The starting design was a 68-residue minibinder set against a DUF6194 domain-containing protein from Francisella hispaniensis.

Target sequence: MNVQEIVMDLLGRYDDLVIHNTYGEIAIMLNPNNQLAKGKYFSTIKGYDGPNDKSSNLNRDTKTFRLNLKISKQRFLEIFNQSKLPERPSKGGVVCLEGSAFDFSQEDKILPHPVYGWMSWVSIVNPTQETFDYLLSQGFFDDAYSHAKSLLN

Starting design: MELILTSEQFEKLLKELKRLHKKFGEVEVKIQKHTLGKNTYYFIIARFRKENGSAKTLVLLPIEEEED

Here is the predicted structure of the unmutated complex.
Amino acid sequence: MNVQEIVMDLLGRYDDLVIHNTYGEIAIMLNPNNQLAKGKYFSTIKGYDGPNDKSSNLNRDTKTFRLNLKISKQRFLEIFNQSKLPERPSKGGVVCLEGSAFDFSQEDKILPHPVYGWMSWVSIVNPTQETFDYLLSQGFFDDAYSHAKSLLN
Amino acid sequence: MELILTSEQFEKLLKELKRLHKKFGEVEVKIQKHTLGKNTYYFIIARFRKENGSAKTLVLLPIEEEED
């Protein structure tokens, strides 16, 4: 899948979403009636390594991107077979999950977000249509939407 | 900022705007530029209010341009 297809699909499925170009990312945000300056995060797309976020090797070419979203704690623990969320990594580090080793640059795999996995964020580098459809059908984006709504008063 | 539309892109945009206007009334149209690495994405976006009072944002026409 490409960036445009993902953005078009998600905006078509969920109400009250807007898009911003924030911190070098495309941020898809919940902002009912534009009542917030930017909104609450629903999902983000990153296409470039940051100073503290390099493990995905997004700079490998001009088209690589990472789709990120926050899922429920329960779903995160189930997917990664964990009893608790990982600890916040040190600056420039990555999350560490017990009994697991991750290649954060691996394509089309649901991975803990390397930096924000401690808050149940997941990441997919260059998702295929099949993986994106799986995320939709299994309620991953419903988790993200519900979380964003919970941050509205 | 200027965008050049092919005849196919223009007809698609016109068709969608007519459909949305007929169904929802007022439709706000914007062009948004987003950069991601070396890629630039232009989105022609419609925003309108649904019957339940929520706002809907749709991408009517995505255009990708690469920049140096």

All structures and binding changes described here were computed, and none was measured experimentally.

The binder met the target mainly through three strands. On the first, H34 rested on target I19, H20, N21 and I26, with L36 near target V3 and I26. On the second, Y41 and F43 lay against a target helix. The third hydrogen-bonded around target D15, D16 and L17. Each variant was built on and compared with the incumbent, the best design so far.

S54R replaced a third-strand serine that touched and hydrogen-bonded to target D15. Predicted binding was essentially unchanged, and the mutation was not kept. The arginine still touched D15 but lacked the hydrogen bond and sat near target K149, so attraction to one charge may have been offset by repulsion from the other.

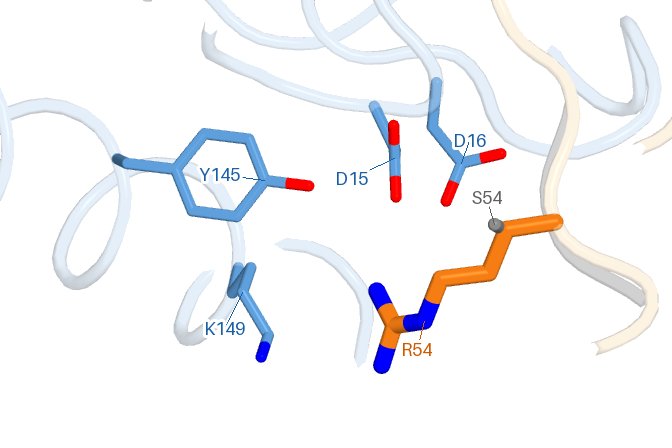
S54R beside target D15, D16, Y145 and K149, with the old side chain gray, the new one orange and target residues blue. In every panel, a dashed line is a polar contact in that particular model; some don't hold up in repeat predictions, and the text doesn't count them.

K56E reversed the charge of a third-strand lysine that formed a salt bridge with target D15 and hydrogen-bonded to the backbone of target L11, G12 and Y14. This reduced predicted binding, so the lysine stayed. Glutamate lost those bonds and put a negative charge near D15. An acidic side chain and backbone carbonyls probably make this site better suited to a positive hydrogen-bond donor.

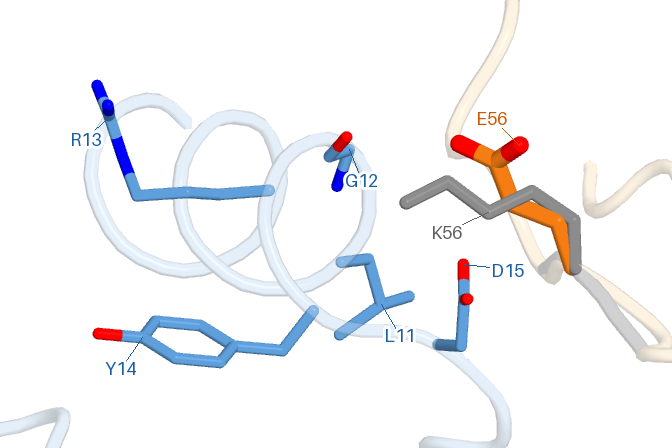
K56E with target L11, G12, R13, Y14 and D15.

On the first strand, T35I replaced a threonine that hydrogen-bonded to target N21 through both backbone and side chain. Predicted binding improved, and the variant became the incumbent. Only the backbone bond remained, so the contacts did not explain the gain, though the hydroxyl was apparently dispensable.

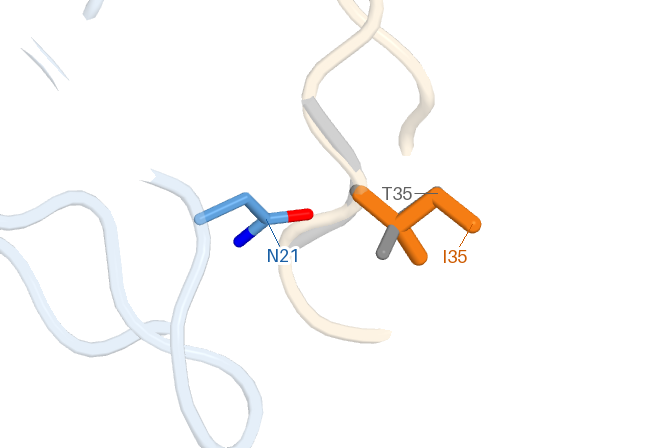
T35I next to target N21.

I4K put a charge on a binder loop residue that had no stable contact with the target. With predicted binding about the same, it was set aside. The lysine found no partner either, consistent with a position outside the interface.

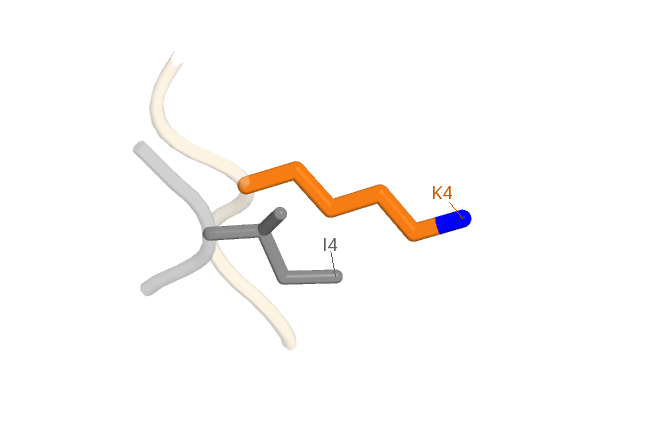
I4K, with no target residue close enough to draw.

I45L reshaped a residue on the binder's second strand that only grazed target I19. The mutation improved predicted binding and was carried forward. Leucine settled against I19, while binder Q32 traded its packing on I19 for a hydrogen bond to that residue's backbone. Branching farther from the main chain probably let the hydrophobic side chain fit better.

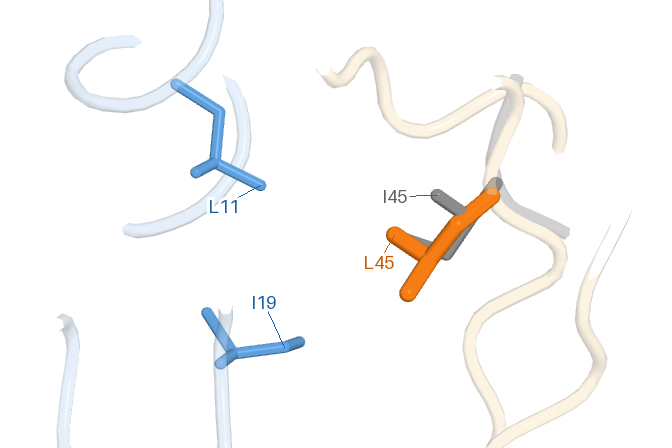
Binder mutation I45L with target L11 and I19.

I35W, S54Y and K56L came together. Binder I35 had a backbone bond to target N21, S54 bonded to target D15, and K56 engaged D15 and the nearby target backbone. Predicted binding was greatly reduced, and the incumbent stood. Tryptophan kept the backbone bond, but tyrosine and leucine made only glancing contacts, and binder L45 no longer packed against target I19. Losing the lysine's polar bonds plausibly contributed, as in K56E, although no mutation was isolated.

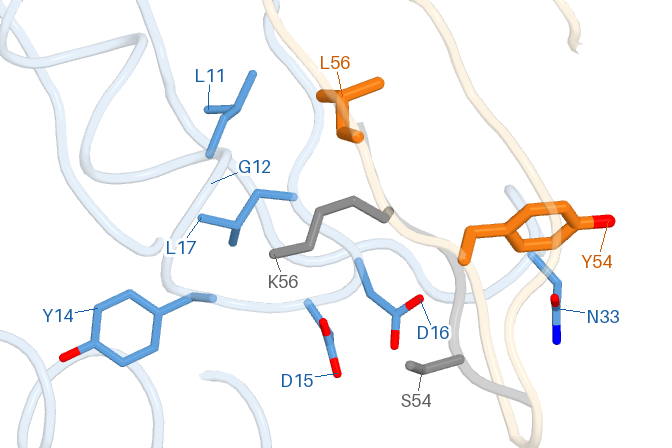
K56L and S54Y among target L11, G12, Y14, D15, D16, L17 and N33.

Another variant combined G37N, F43H and S54N. Binder loop residue G37 had brushed target G47 and Y48, F43 had lain against target Q4, V7, I19 and I26, and S54 had bonded to target D15. The set was dropped after a large reduction in predicted binding. N37 gained hydrogen bonds to target Y48, L58 and D61, and N54 preserved the serine's contacts. H43 bonded to Q4 but left I19 and I26, and binder I35 lost its bond to target N21. The new polar contacts may not have repaid the lost packing and first-strand anchoring, but the mutations' effects could not be separated.

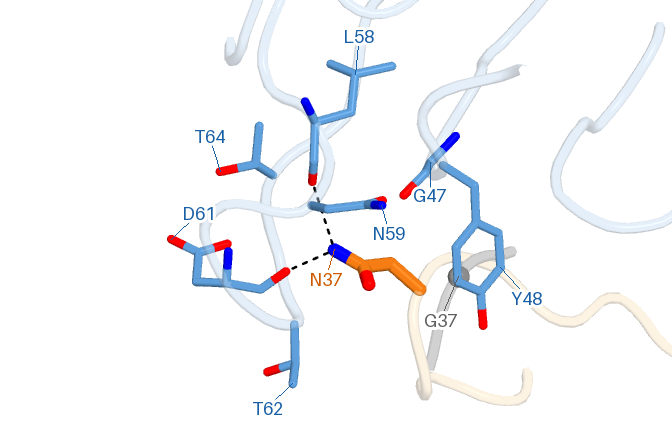
G37N with target G47, Y48, L58, N59, D61, T62 and T64.

L45K put lysine in place of the binder leucine resting on target I19. Predicted binding was sharply reduced, and leucine was retained. The binder could no longer be placed reliably on the target, so its contacts could not be read. The cost of burying a charge against a hydrophobic surface was a likely cause.

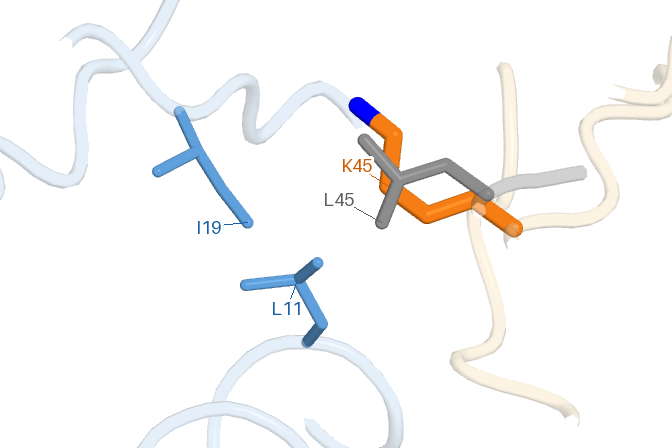
L45K with target L11 and I19.

L36R, F43L and A55V touched all three strands. Binder L36 had nestled among target V3, E25, I26, I45, K46 and G47, F43 had covered the patch around target V7 and I19, and the A55 backbone had bonded to target D16. Together they greatly reduced predicted binding, and none was kept. No dependable arrangement of the complex emerged. Arginine may have been too long and polar for the leucine's site, though either other mutation could have contributed.

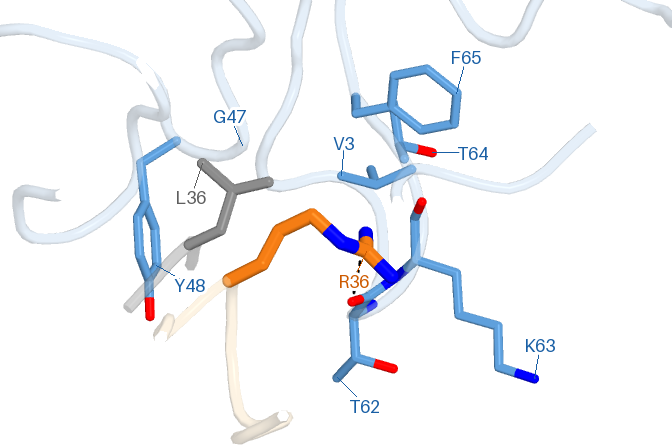
L36R with target V3, G47, Y48, T62, K63, T64 and F65.

P62A replaced a third-strand proline lying against target Q4 and M8. Improved predicted binding made this the new incumbent. Alanine kept only the Q4 contact, while binder E66 now touched and hydrogen-bonded to target T62, and binder K56 lost its bond to target L11. Removing proline's backbone constraint may have let the end of the strand settle more favorably.

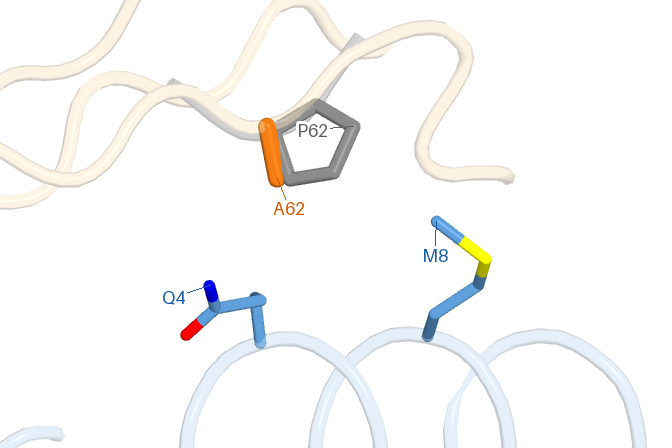
P62A beside target Q4 and M8.

I4K was tried again on this incumbent, where the loop isoleucine still had no lasting target contact. Predicted binding hardly moved, and isoleucine stayed. The lysine again remained off the interface, and binder E64 lost a hydrogen bond to target Q4 at little apparent cost.

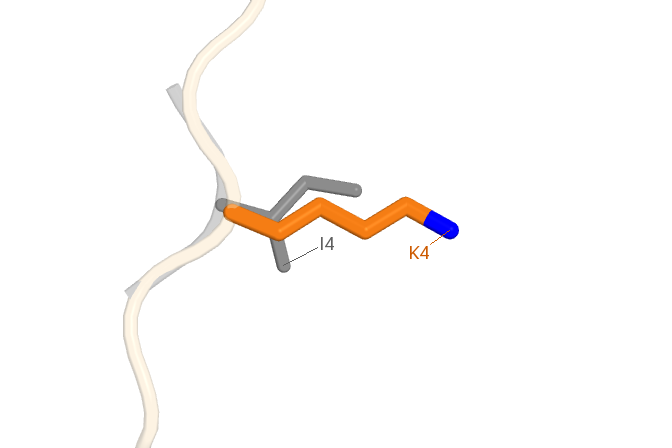
I4K, with no target residue within drawing range.

L36I, R49K and S54G were then combined. Binder L36 had occupied its site around target V3 and I26, second-strand R49 had hydrogen-bonded to target N33, and S54 to target D15. The reduction in predicted binding was large, leaving the incumbent in place. Isoleucine retained packing only with target I26 and G47, while lysine and glycine lost the hydrogen bonds and scarcely reached their partners. The losses may have added up, but their shares were unresolved.

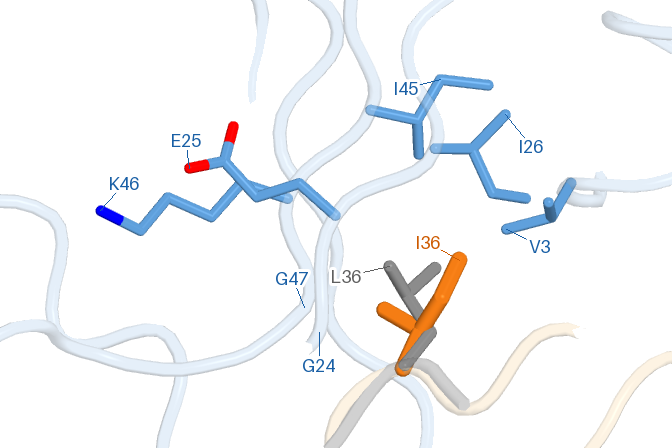
L36I among target V3, G24, E25, I26, I45, K46 and G47.

K23E reversed a charge on the binder's helix, at a position with no persistent target contact. It left predicted binding much as before and was not adopted. The glutamate also stayed clear of the target, and a new salt bridge from binder E66 to target K63 seemed to add little.

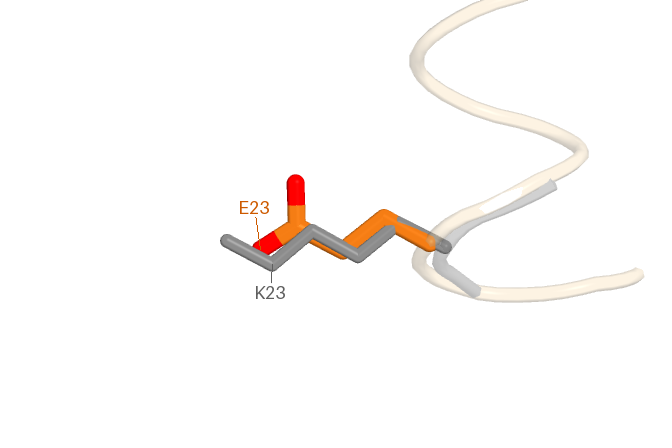
K23E, with no target residue near enough to show.

F24Y added a hydroxyl to the neighboring helix residue, also off the interface. Predicted binding was effectively unchanged, so phenylalanine remained. Tyrosine formed no stable target contact, which probably explained the indifference.

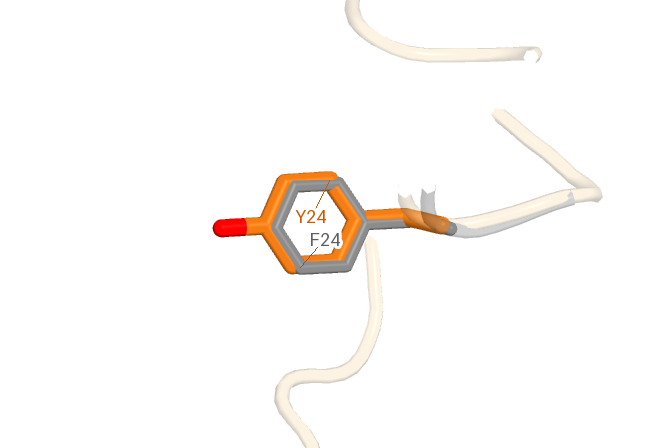
F24Y, with no target residue close enough to appear.

L13V, E64V and D68N were introduced together. Binder L13, in the helix, and D68, at the chain end, had no regular target partners, while third-strand E64 hydrogen-bonded to target Q4 and formed a salt bridge with target K63. Predicted binding improved, and all three entered the incumbent. V64 merely skimmed Q4, and V13 and N68 made no lasting target contact. The contacts did not account for the gain, and no single mutation could be credited.

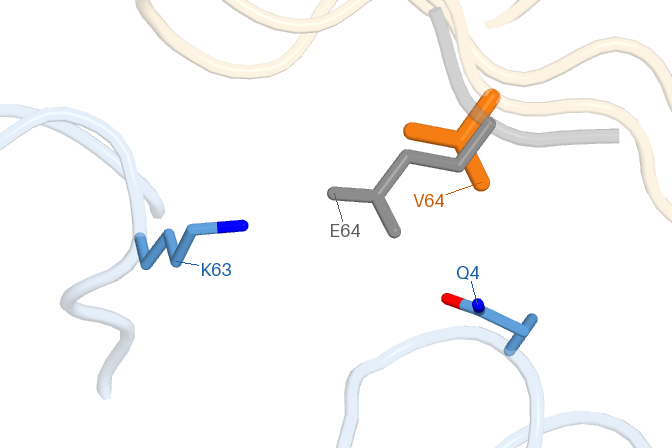
E64V with target Q4 and K63.

F43L, now alone, removed the second-strand ring that lay against target Q4, V7 and I19. Predicted binding was reduced, and the incumbent held. Leucine kept only a faint contact with I19, although binder T57 gained packing against target L11. The smaller side chain probably could not span the patch that phenylalanine covered.

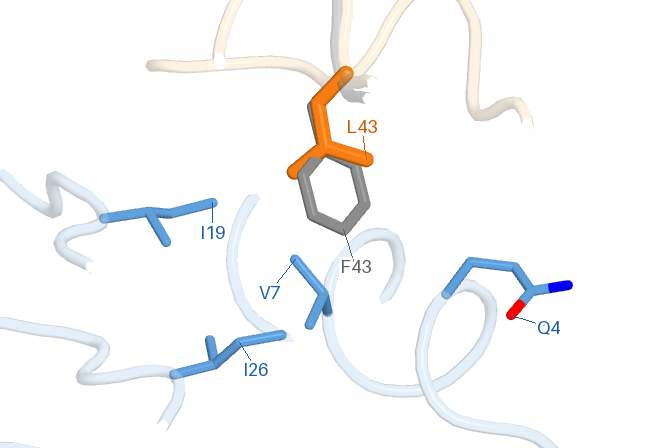
F43L with target Q4, V7, I19 and I26.

The best design overall carried L13V, T35I, I45L, P62A, E64V and D68N. Its predicted binding was greatly improved over the start, and its interface was modelled with confidence.

Final design: MELILTSEQFEKVLKELKRLHKKFGEVEVKIQKHILGKNTYYFILARFRKENGSAKTLVLLAIVEEEN

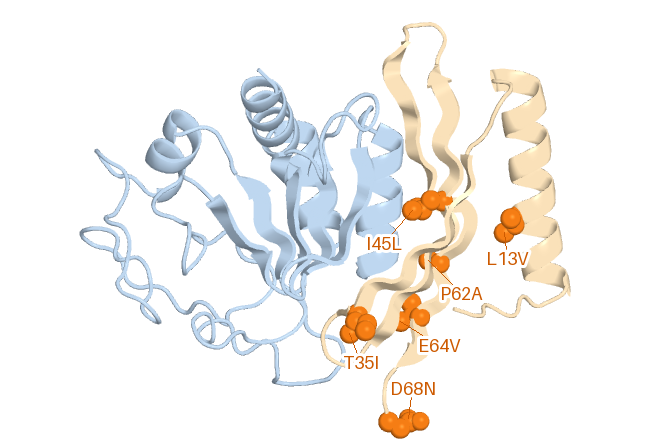
The final complex, with the target pale blue, the binder pale orange and side chains that differ from the start as orange spheres.

The predictions favored a binder whose strands present well-fitted hydrophobic side chains: leucine at 36 against target V3 and I26, phenylalanine at 43 across target Q4, V7 and I19, and leucine at 45 on I19. Beside this patch, they favored lysine at binder position 56 for target D15 and the nearby backbone. Isoleucine was preferred to threonine at binder position 35, and alanine to proline at 62. Binder R49 and S54 supplied hydrogen bonds to target N33 and D15, although arginine was tolerated at 54, and the support for L36 and R49 came only from combined mutations.

The predictions argued against lysine at binder position 45, a negative charge at 56 and the smaller leucine at 43. Single changes away from the interface, at 4, 23 and 24, made little difference, and extra polar contacts did not reliably improve predicted binding.